# Fitting a nanobody to a Halorhodospira nuclease domain

The surface this nanobody covers, on a nuclease domain-containing protein from Halorhodospira, is a helix flanked by two loops. The helix is acidic at one end, hydrophobic in the middle and basic at the other.

Target sequence: MGLKRRPIRNRRLLDSARGRPCELRVPGVCQGGTETTVAAHSNWSEDGKAAGQKADDIFHARACAACHRWLDEGSAPDAEKRELFHRGLKRTWRRLIDEGVIQLEGVWS

Starting nanobody: QVQLVESGGGLVQAGGTLKLSCAASGSTDGIYWMAWYRQAPGKQRELVASIRSSGNTNYADSVKGRFTISKDNAENTLYLRMNSLKPEDTAVYYCKAVKWEDFDDIEYWGQGTQVTVSS

Here is the predicted structure of the unmutated complex.
Amino acid sequence: MGLKRRPIRNRRLLDSARGRPCELRVPGVCQGGTETTVAAHSNWSEDGKAAGQKADDIFHARACAACHRWLDEGSAPDAEKRELFHRGLKRTWRRLIDEGVIQLEGVWS
Amino acid sequence: QVQLVESGGGLVQAGGTLKLSCAASGSTDGIYWMAWYRQAPGKQRELVASIRSSGNTNYADSVKGRFTISKDNAENTLYLRMNSLKPEDTAVYYCKAVKWEDFDDIEYWGQGTQVTVSS
């Protein structure tokens, strides 16, 4: 039996979402503002989600309460949730880099 | 840049039918969500119906069963068929599109078309 891949866990990644704009920005759902924003983990196994285990901390999107509820409890098709989540994930990664929460050595933009 | 132009509004008797159109032109690649909103005098603009590029639709409770949203993907034209119209449906109806571009969502609005339902 091979060793399982170690999940990525970092509290600074998750805490950085507080007070920031929503990046999920689900049309027709998003409430705007910054006061309810949390780091919403991916709900998909391709990102490390398993029974009793959250996805890796790098696979989160900053989400206001309304968008977070839509992601976890909304009735939209899985494919739609997956697509919008991963768009929000990409926006969140760019914020994390811009804010210095994720630092990349030797990268020229 | 995207331009949205609504048409098909007008005066209709209660119980009547109207079909609104919204033609999207310009750089329309990346539009993944379109919707109809309405605003009655003295009220906030409210979402009436929406459609995603997947075809998934959503409706306000007040219009379910009476209104149908659809989109001609080849022509980038959004439609709203409004049946069993009520005086409460009187409003300016606006088309909205959301476009994914450069890691951002860009919103576009039409100028609106008046719908008036007489009793």

Numbering runs sequentially along each chain, not by an antibody scheme. At the start, the binder's CDR1 rests on the target loop around Pro27, CDR2 meets the acidic end near Glu80, and CDR3 faces Arg25, Arg87, Lys90 and Arg91. Every structure and outcome here is a computed prediction, not a laboratory measurement.

## Trial 1: Asp104→Ser/Asp105→Ala

With Asp104→Ser/Asp105→Ala, computed binding goes down sharply. These CDR3 aspartates form salt bridges with the target's Arg25 and Arg91, respectively, and the variant has no reliable predicted placement. Small, neutral replacements probably offer the arginines too little.

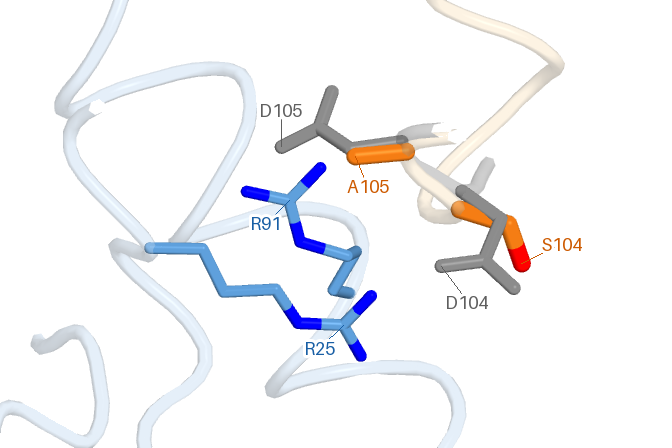
Asp104→Ser/Asp105→Ala laid onto the earlier pose, with old side chains gray, new ones orange, and target Arg25 and Arg91 blue. Dashes in these pictures mark polar contacts in a single prediction; the text counts only contacts that most of the models share.

## Trial 2: Arg52→Tyr

Arg52→Tyr sends computed binding up by a large margin and is carried forward. The arginine pairs with the target's Glu80 and hydrogen-bonds to the backbone of Pro27, whereas tyrosine lies against Glu80 and Leu84. A ring beside that hydrophobic leucine appears to be worth more than the polar bonds it replaces.

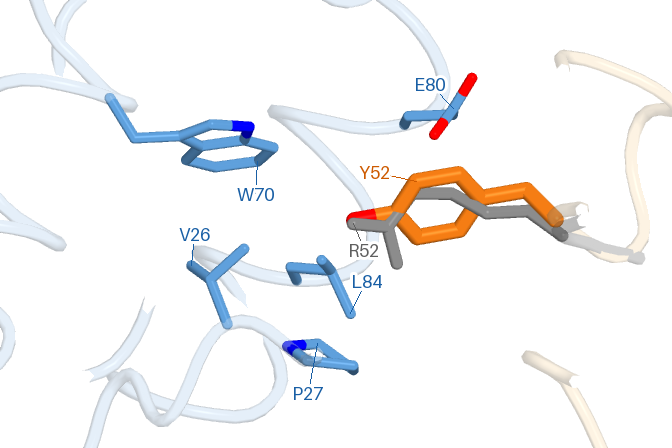
Arg52→Tyr among target Pro27, Glu80 and Leu84.

## Trial 3: Trp33→Asp/Phe103→Leu/Asp105→Pro

Computed binding falls steeply with Trp33→Asp/Phe103→Leu/Asp105→Pro. Beforehand, Trp33 covers the target's Pro27 and Gly28, Phe103 leans on Lys90 and Arg94, and Asp105 pairs with Arg91. Afterward, the binder's position is uncertain. Lost aromatic surface or proline's backbone restriction could be responsible.

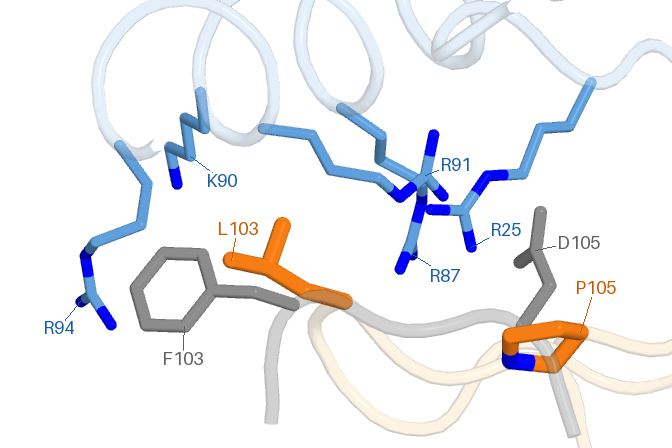
Phe103→Leu/Asp105→Pro near target Lys90, Arg91 and Arg94.

## Trial 4: Phe103→Tyr

Phe103→Tyr takes computed binding far down. The change adds only a hydroxyl, and either ring rests on the target's Lys90 and Arg94, so the contacts do not explain the loss.

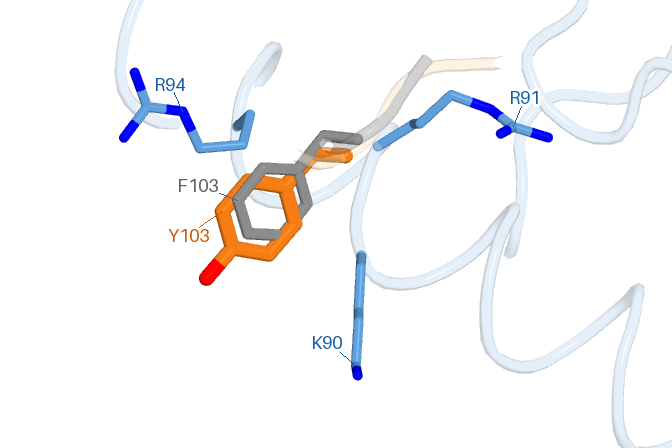
Phe103→Tyr beside target Lys90, Arg91 and Arg94.

## Trial 5: Ser54→Arg

After Ser54→Arg, computed binding goes down. This CDR2 serine only grazes the target's Glu80, and arginine merely brushes Ala79 and Glu83. Its charge suits the acidic neighborhood in principle, but no salt bridge forms.

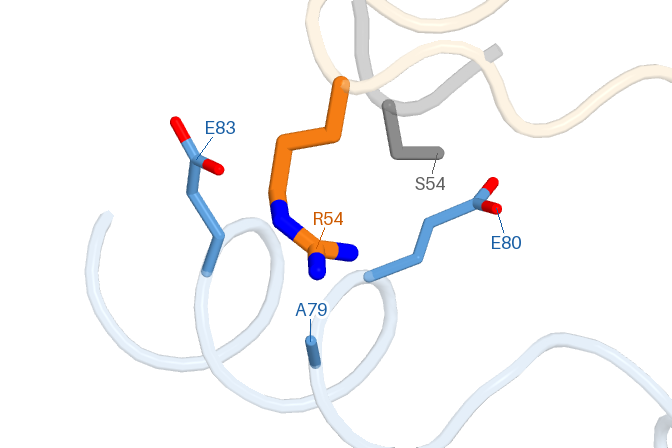
Ser54→Arg near target Ala79, Glu80 and Glu83.

## Trial 6: Ser54→Arg/Asn56→Tyr

Computed binding goes up with Ser54→Arg/Asn56→Tyr, and both changes join Tyr52 in the best design so far. Arg54 now forms salt bridges with the target's Glu80 and Glu83. Where Asn56 touches Pro77 and hydrogen-bonds to Glu80, Tyr56 lies across Ala76 and Pro77 and hydrogen-bonds to Ser75.

Since Arg54 alone is a setback, its neighbor evidently matters. Tyrosine may hold the target loop while freeing Glu80 for the arginine.

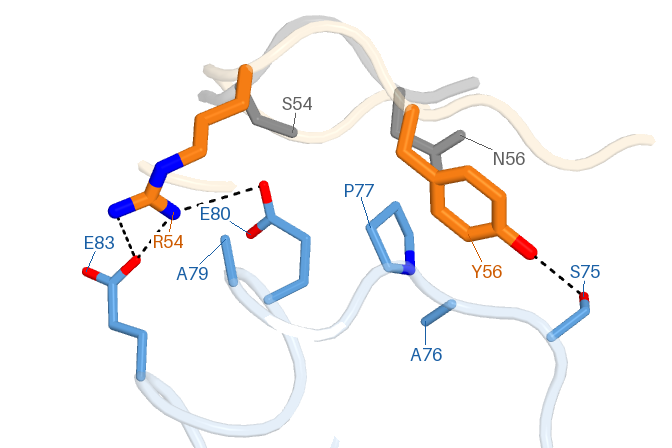
Ser54→Arg/Asn56→Tyr with target Ser75, Ala76, Pro77, Glu80 and Glu83.

## Trial 7: Tyr32→Leu/Tyr56→Ala

Tyr32→Leu/Tyr56→Ala brings a large drop in computed binding. The binder loses the ring that sits on the target's Pro27, Leu84 and Arg87, along with the ring spanning Ser75 to Pro77, and no dependable pose emerges. The smaller side chains probably leave gaps, though neither can be blamed alone.

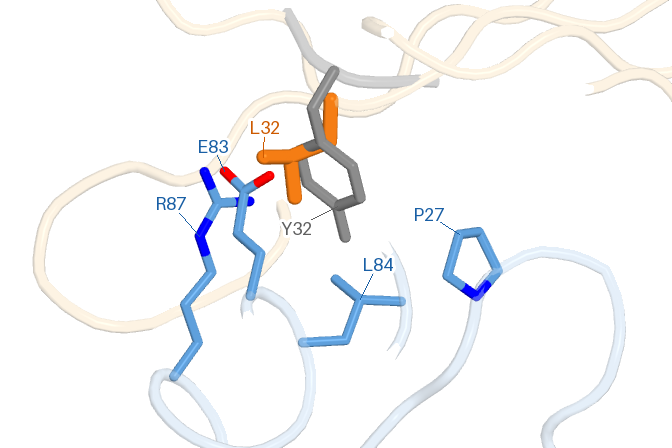
Tyr32→Leu laid onto the earlier pose, by target Pro27, Leu84 and Arg87.

## Trial 8: Tyr52→Arg/Tyr56→Phe

With Tyr52→Arg/Tyr56→Phe, computed binding goes down a long way. Arg52 regains its salt bridge to the target's Glu80 but leaves Leu84, while the binder's Arg54 loses its own bridge to Glu80, suggesting that the arginines compete. Phe56 keeps the target's Pro77 but slips off Ala76 and has no hydroxyl for Ser75.

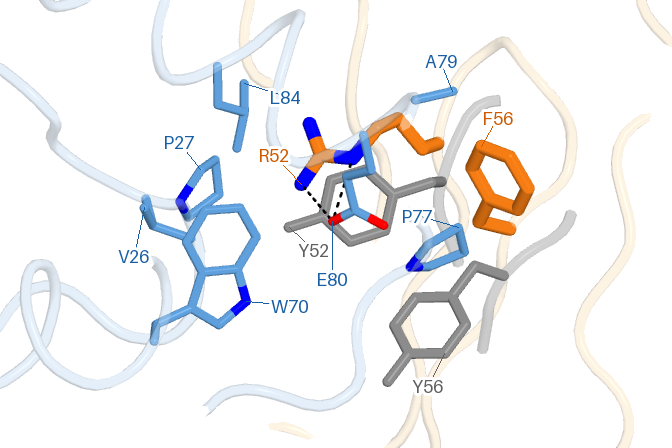
Tyr52→Arg/Tyr56→Phe among target Pro27, Pro77, Glu80 and Leu84.

## Trial 9: Tyr32→Phe

Tyr32→Phe leaves computed binding about level and is not adopted here. Phenylalanine meets the target's Pro27, Leu84 and Arg87 just as tyrosine does, which suggests that the ring does the work and the hydroxyl is dispensable.

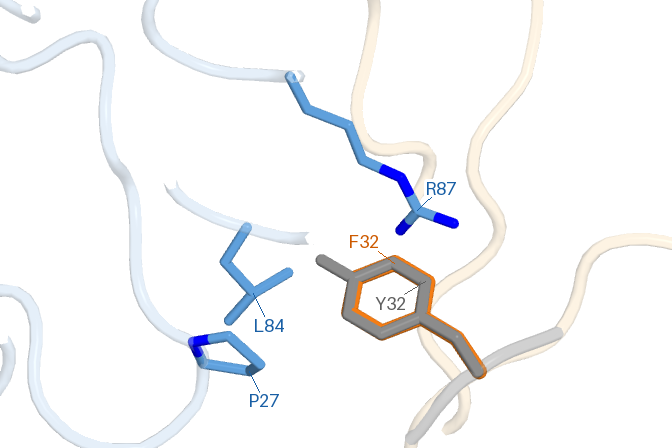
Tyr32→Phe against target Pro27, Leu84 and Arg87.

## Trial 10: Trp33→Phe/Tyr56→Leu

Computed binding drops heavily after Trp33→Phe/Tyr56→Leu, and the variant cannot be placed with confidence. Phenylalanine offers less surface than tryptophan to the target's Pro27 and Gly28, and leucine cannot reproduce tyrosine's hydrogen bond to Ser75. Either loss could contribute.

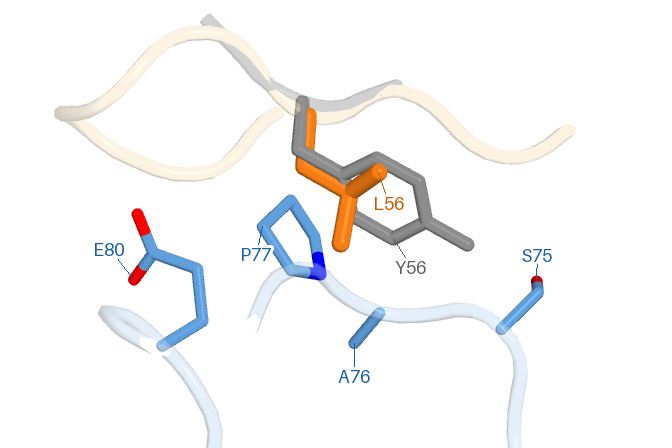
Tyr56→Leu laid onto the earlier pose, by target Ser75, Ala76 and Pro77.

## Trial 11: Phe103→Tyr

Phe103→Tyr, now in a binder carrying Arg54 and Tyr56, holds computed binding roughly steady and is not kept. The ring stays on the target's Lys90 but loses Arg94. The contacts do not show why this change costs so much in trial 4 and so little here.

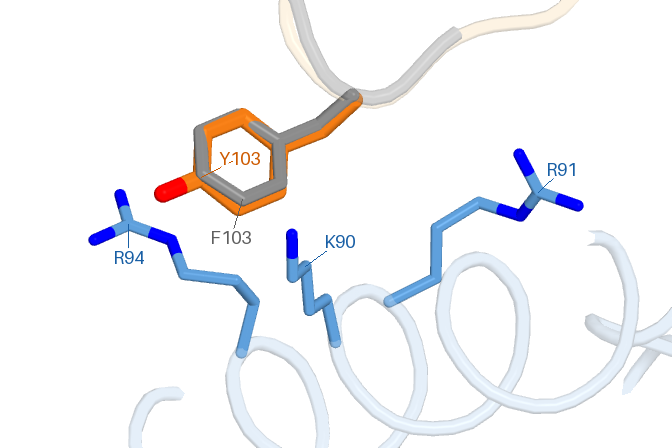
Phe103→Tyr with target Lys90, Arg91 and Arg94.

## Trial 12: Tyr56→Arg/Trp100→Tyr

Tyr56→Arg/Trp100→Tyr moves computed binding down. Arg56 gives up the hydrogen bond to the target's Ser75 and pairs with Glu80, which the binder's Arg54 releases, so the new salt bridge seems only to replace an old one. In CDR3, the smaller Tyr100 keeps the target's Arg87 but loses Arg91, which gains a hydrogen bond to the binder's Phe103 backbone.

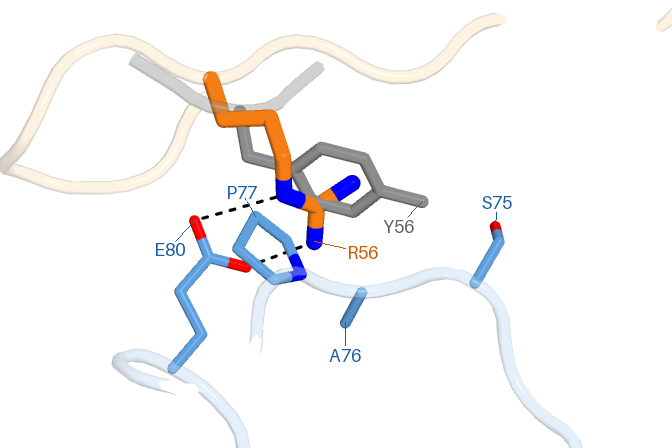
Tyr56→Arg near target Ser75, Ala76, Pro77 and Glu80.

## Trial 13: Tyr32→Phe/Asp104→Glu/Asp105→Tyr

With Tyr32→Phe/Asp104→Glu/Asp105→Tyr, computed binding goes up, making this the best design so far. Phe32 retains tyrosine's contacts, and Glu104 preserves the salt bridge to the target's Arg25. Tyr105 trades the bridge to Arg91 for packing against Arg25, Arg87 and Arg91, whose flat charged groups and long stems can accommodate a ring. Elsewhere, the binder's Tyr56 adds a hydrogen bond to the target's Ala76 backbone, and Val98 meets Pro27.

Tyr32→Phe is neutral alone, so the gain probably comes from CDR3, although the two changes there cannot be separated.

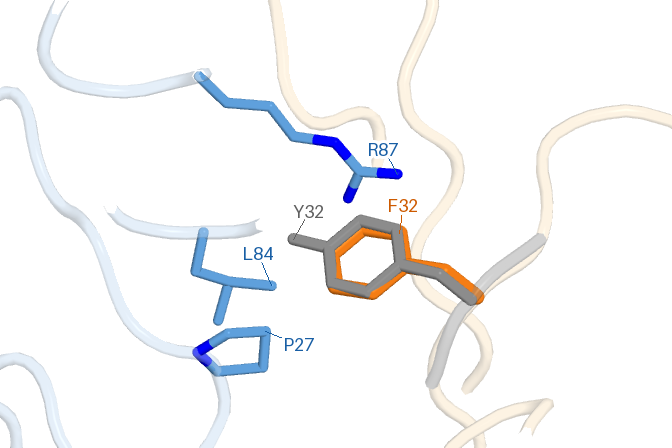
Tyr32→Phe beside target Pro27, Leu84 and Arg87.

## Trial 14: Trp33→Tyr/Tyr56→Ile

Trp33→Tyr/Tyr56→Ile pushes computed binding far down. Tyr33 reaches the target's Pro27 but not Gly28. Ile56 touches only Pro77, without the hydrogen bonds to Ser75 and Ala76, and the binder's Arg54 loses its bridge to Glu80. Thinner coverage of both target loops is a plausible cause.

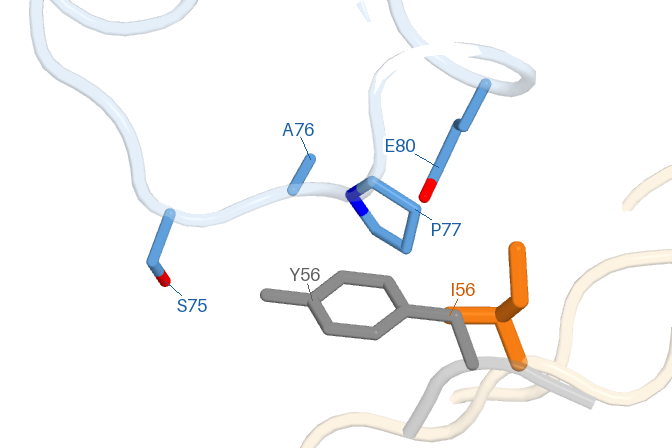
Tyr56→Ile near target Ser75, Ala76, Pro77 and Glu80.

## Trial 15: Tyr56→Asn

Computed binding goes down when Tyr56→Asn restores the starting residue. Asparagine stays on the target's Pro77 but hydrogen-bonds to Glu80 instead of Ser75 and Ala76, and the binder's Arg54 again loses its Glu80 bridge. This single change isolates tyrosine's value and supports the idea that it also helps its neighbor.

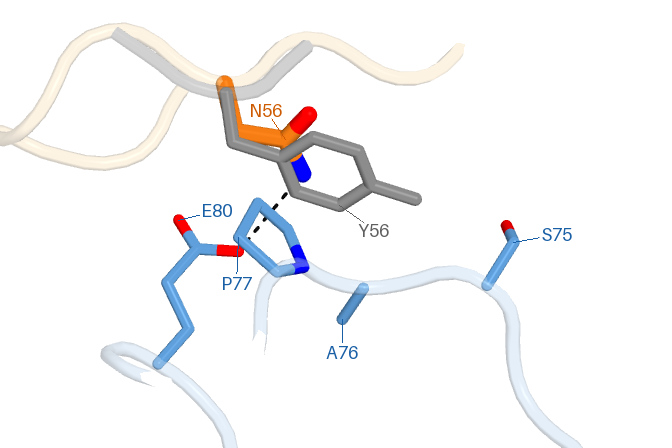
Tyr56→Asn with target Ser75, Ala76, Pro77 and Glu80.

## Trial 16: Tyr52→Arg/Arg54→Ser/Tyr56→Asn

Tyr52→Arg/Arg54→Ser/Tyr56→Asn restores the original CDR2, and computed binding goes down sharply. Arg52 recovers its bonds to the target's Pro27 and Glu80, and Ser54 hydrogen-bonds to Glu80, but these positions no longer engage Ser75, Ala76, Glu83 or Leu84. The loss exceeds that from Tyr56→Asn alone, implying that Tyr52, Arg54 or both contribute too.

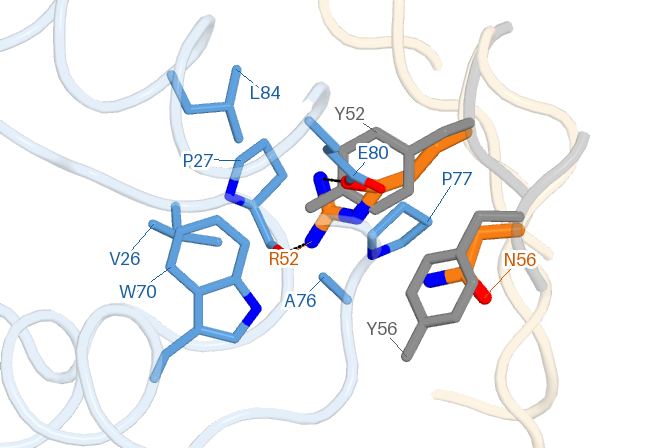
Tyr52→Arg/Tyr56→Asn among target Pro27, Pro77, Glu80 and Leu84.

## What this target wants from a binder

The best design overall comes from trial 13 and carries Tyr32→Phe/Arg52→Tyr/Ser54→Arg/Asn56→Tyr/Asp104→Glu/Asp105→Tyr. Its computed binding is far above that of the start, and its interface is predicted with confidence.

Final nanobody: QVQLVESGGGLVQAGGTLKLSCAASGSTDGIFWMAWYRQAPGKQRELVASIYSRGYTNYADSVKGRFTISKDNAENTLYLRMNSLKPEDTAVYYCKAVKWEDFEYIEYWGQGTQVTVSS

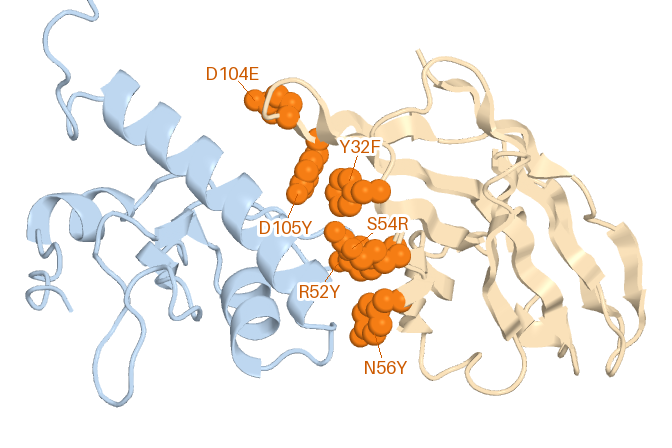
The final complex, with the target pale blue, the binder pale orange, and side chains that differ from the start as orange spheres.

Although this surface is rich in charges, the predictions favor aromatic rings across much of it. The clearest cases are the binder's Tyr52, against the target's Glu80 and Leu84, and Tyr56, which combines packing and hydrogen bonding along Ser75 to Pro77. Around the target's Pro27, they favor Phe or Tyr at binder position 32 and Trp at 33, though Trp33 is only ever replaced alongside other changes. Trp100, Phe103 and Tyr105 cover the helix's basic end.

The favored charges have partners of their own: an acid at binder position 104 for the target's Arg25, and Arg54, supported by Tyr56, for Glu80 and Glu83. The predictions argue against crowding Glu80 with arginines at 52 or 56, trading interface rings for smaller side chains, and leaving both 104 and 105 small and neutral. A hydroxyl on the ring at 103 is neutral at best.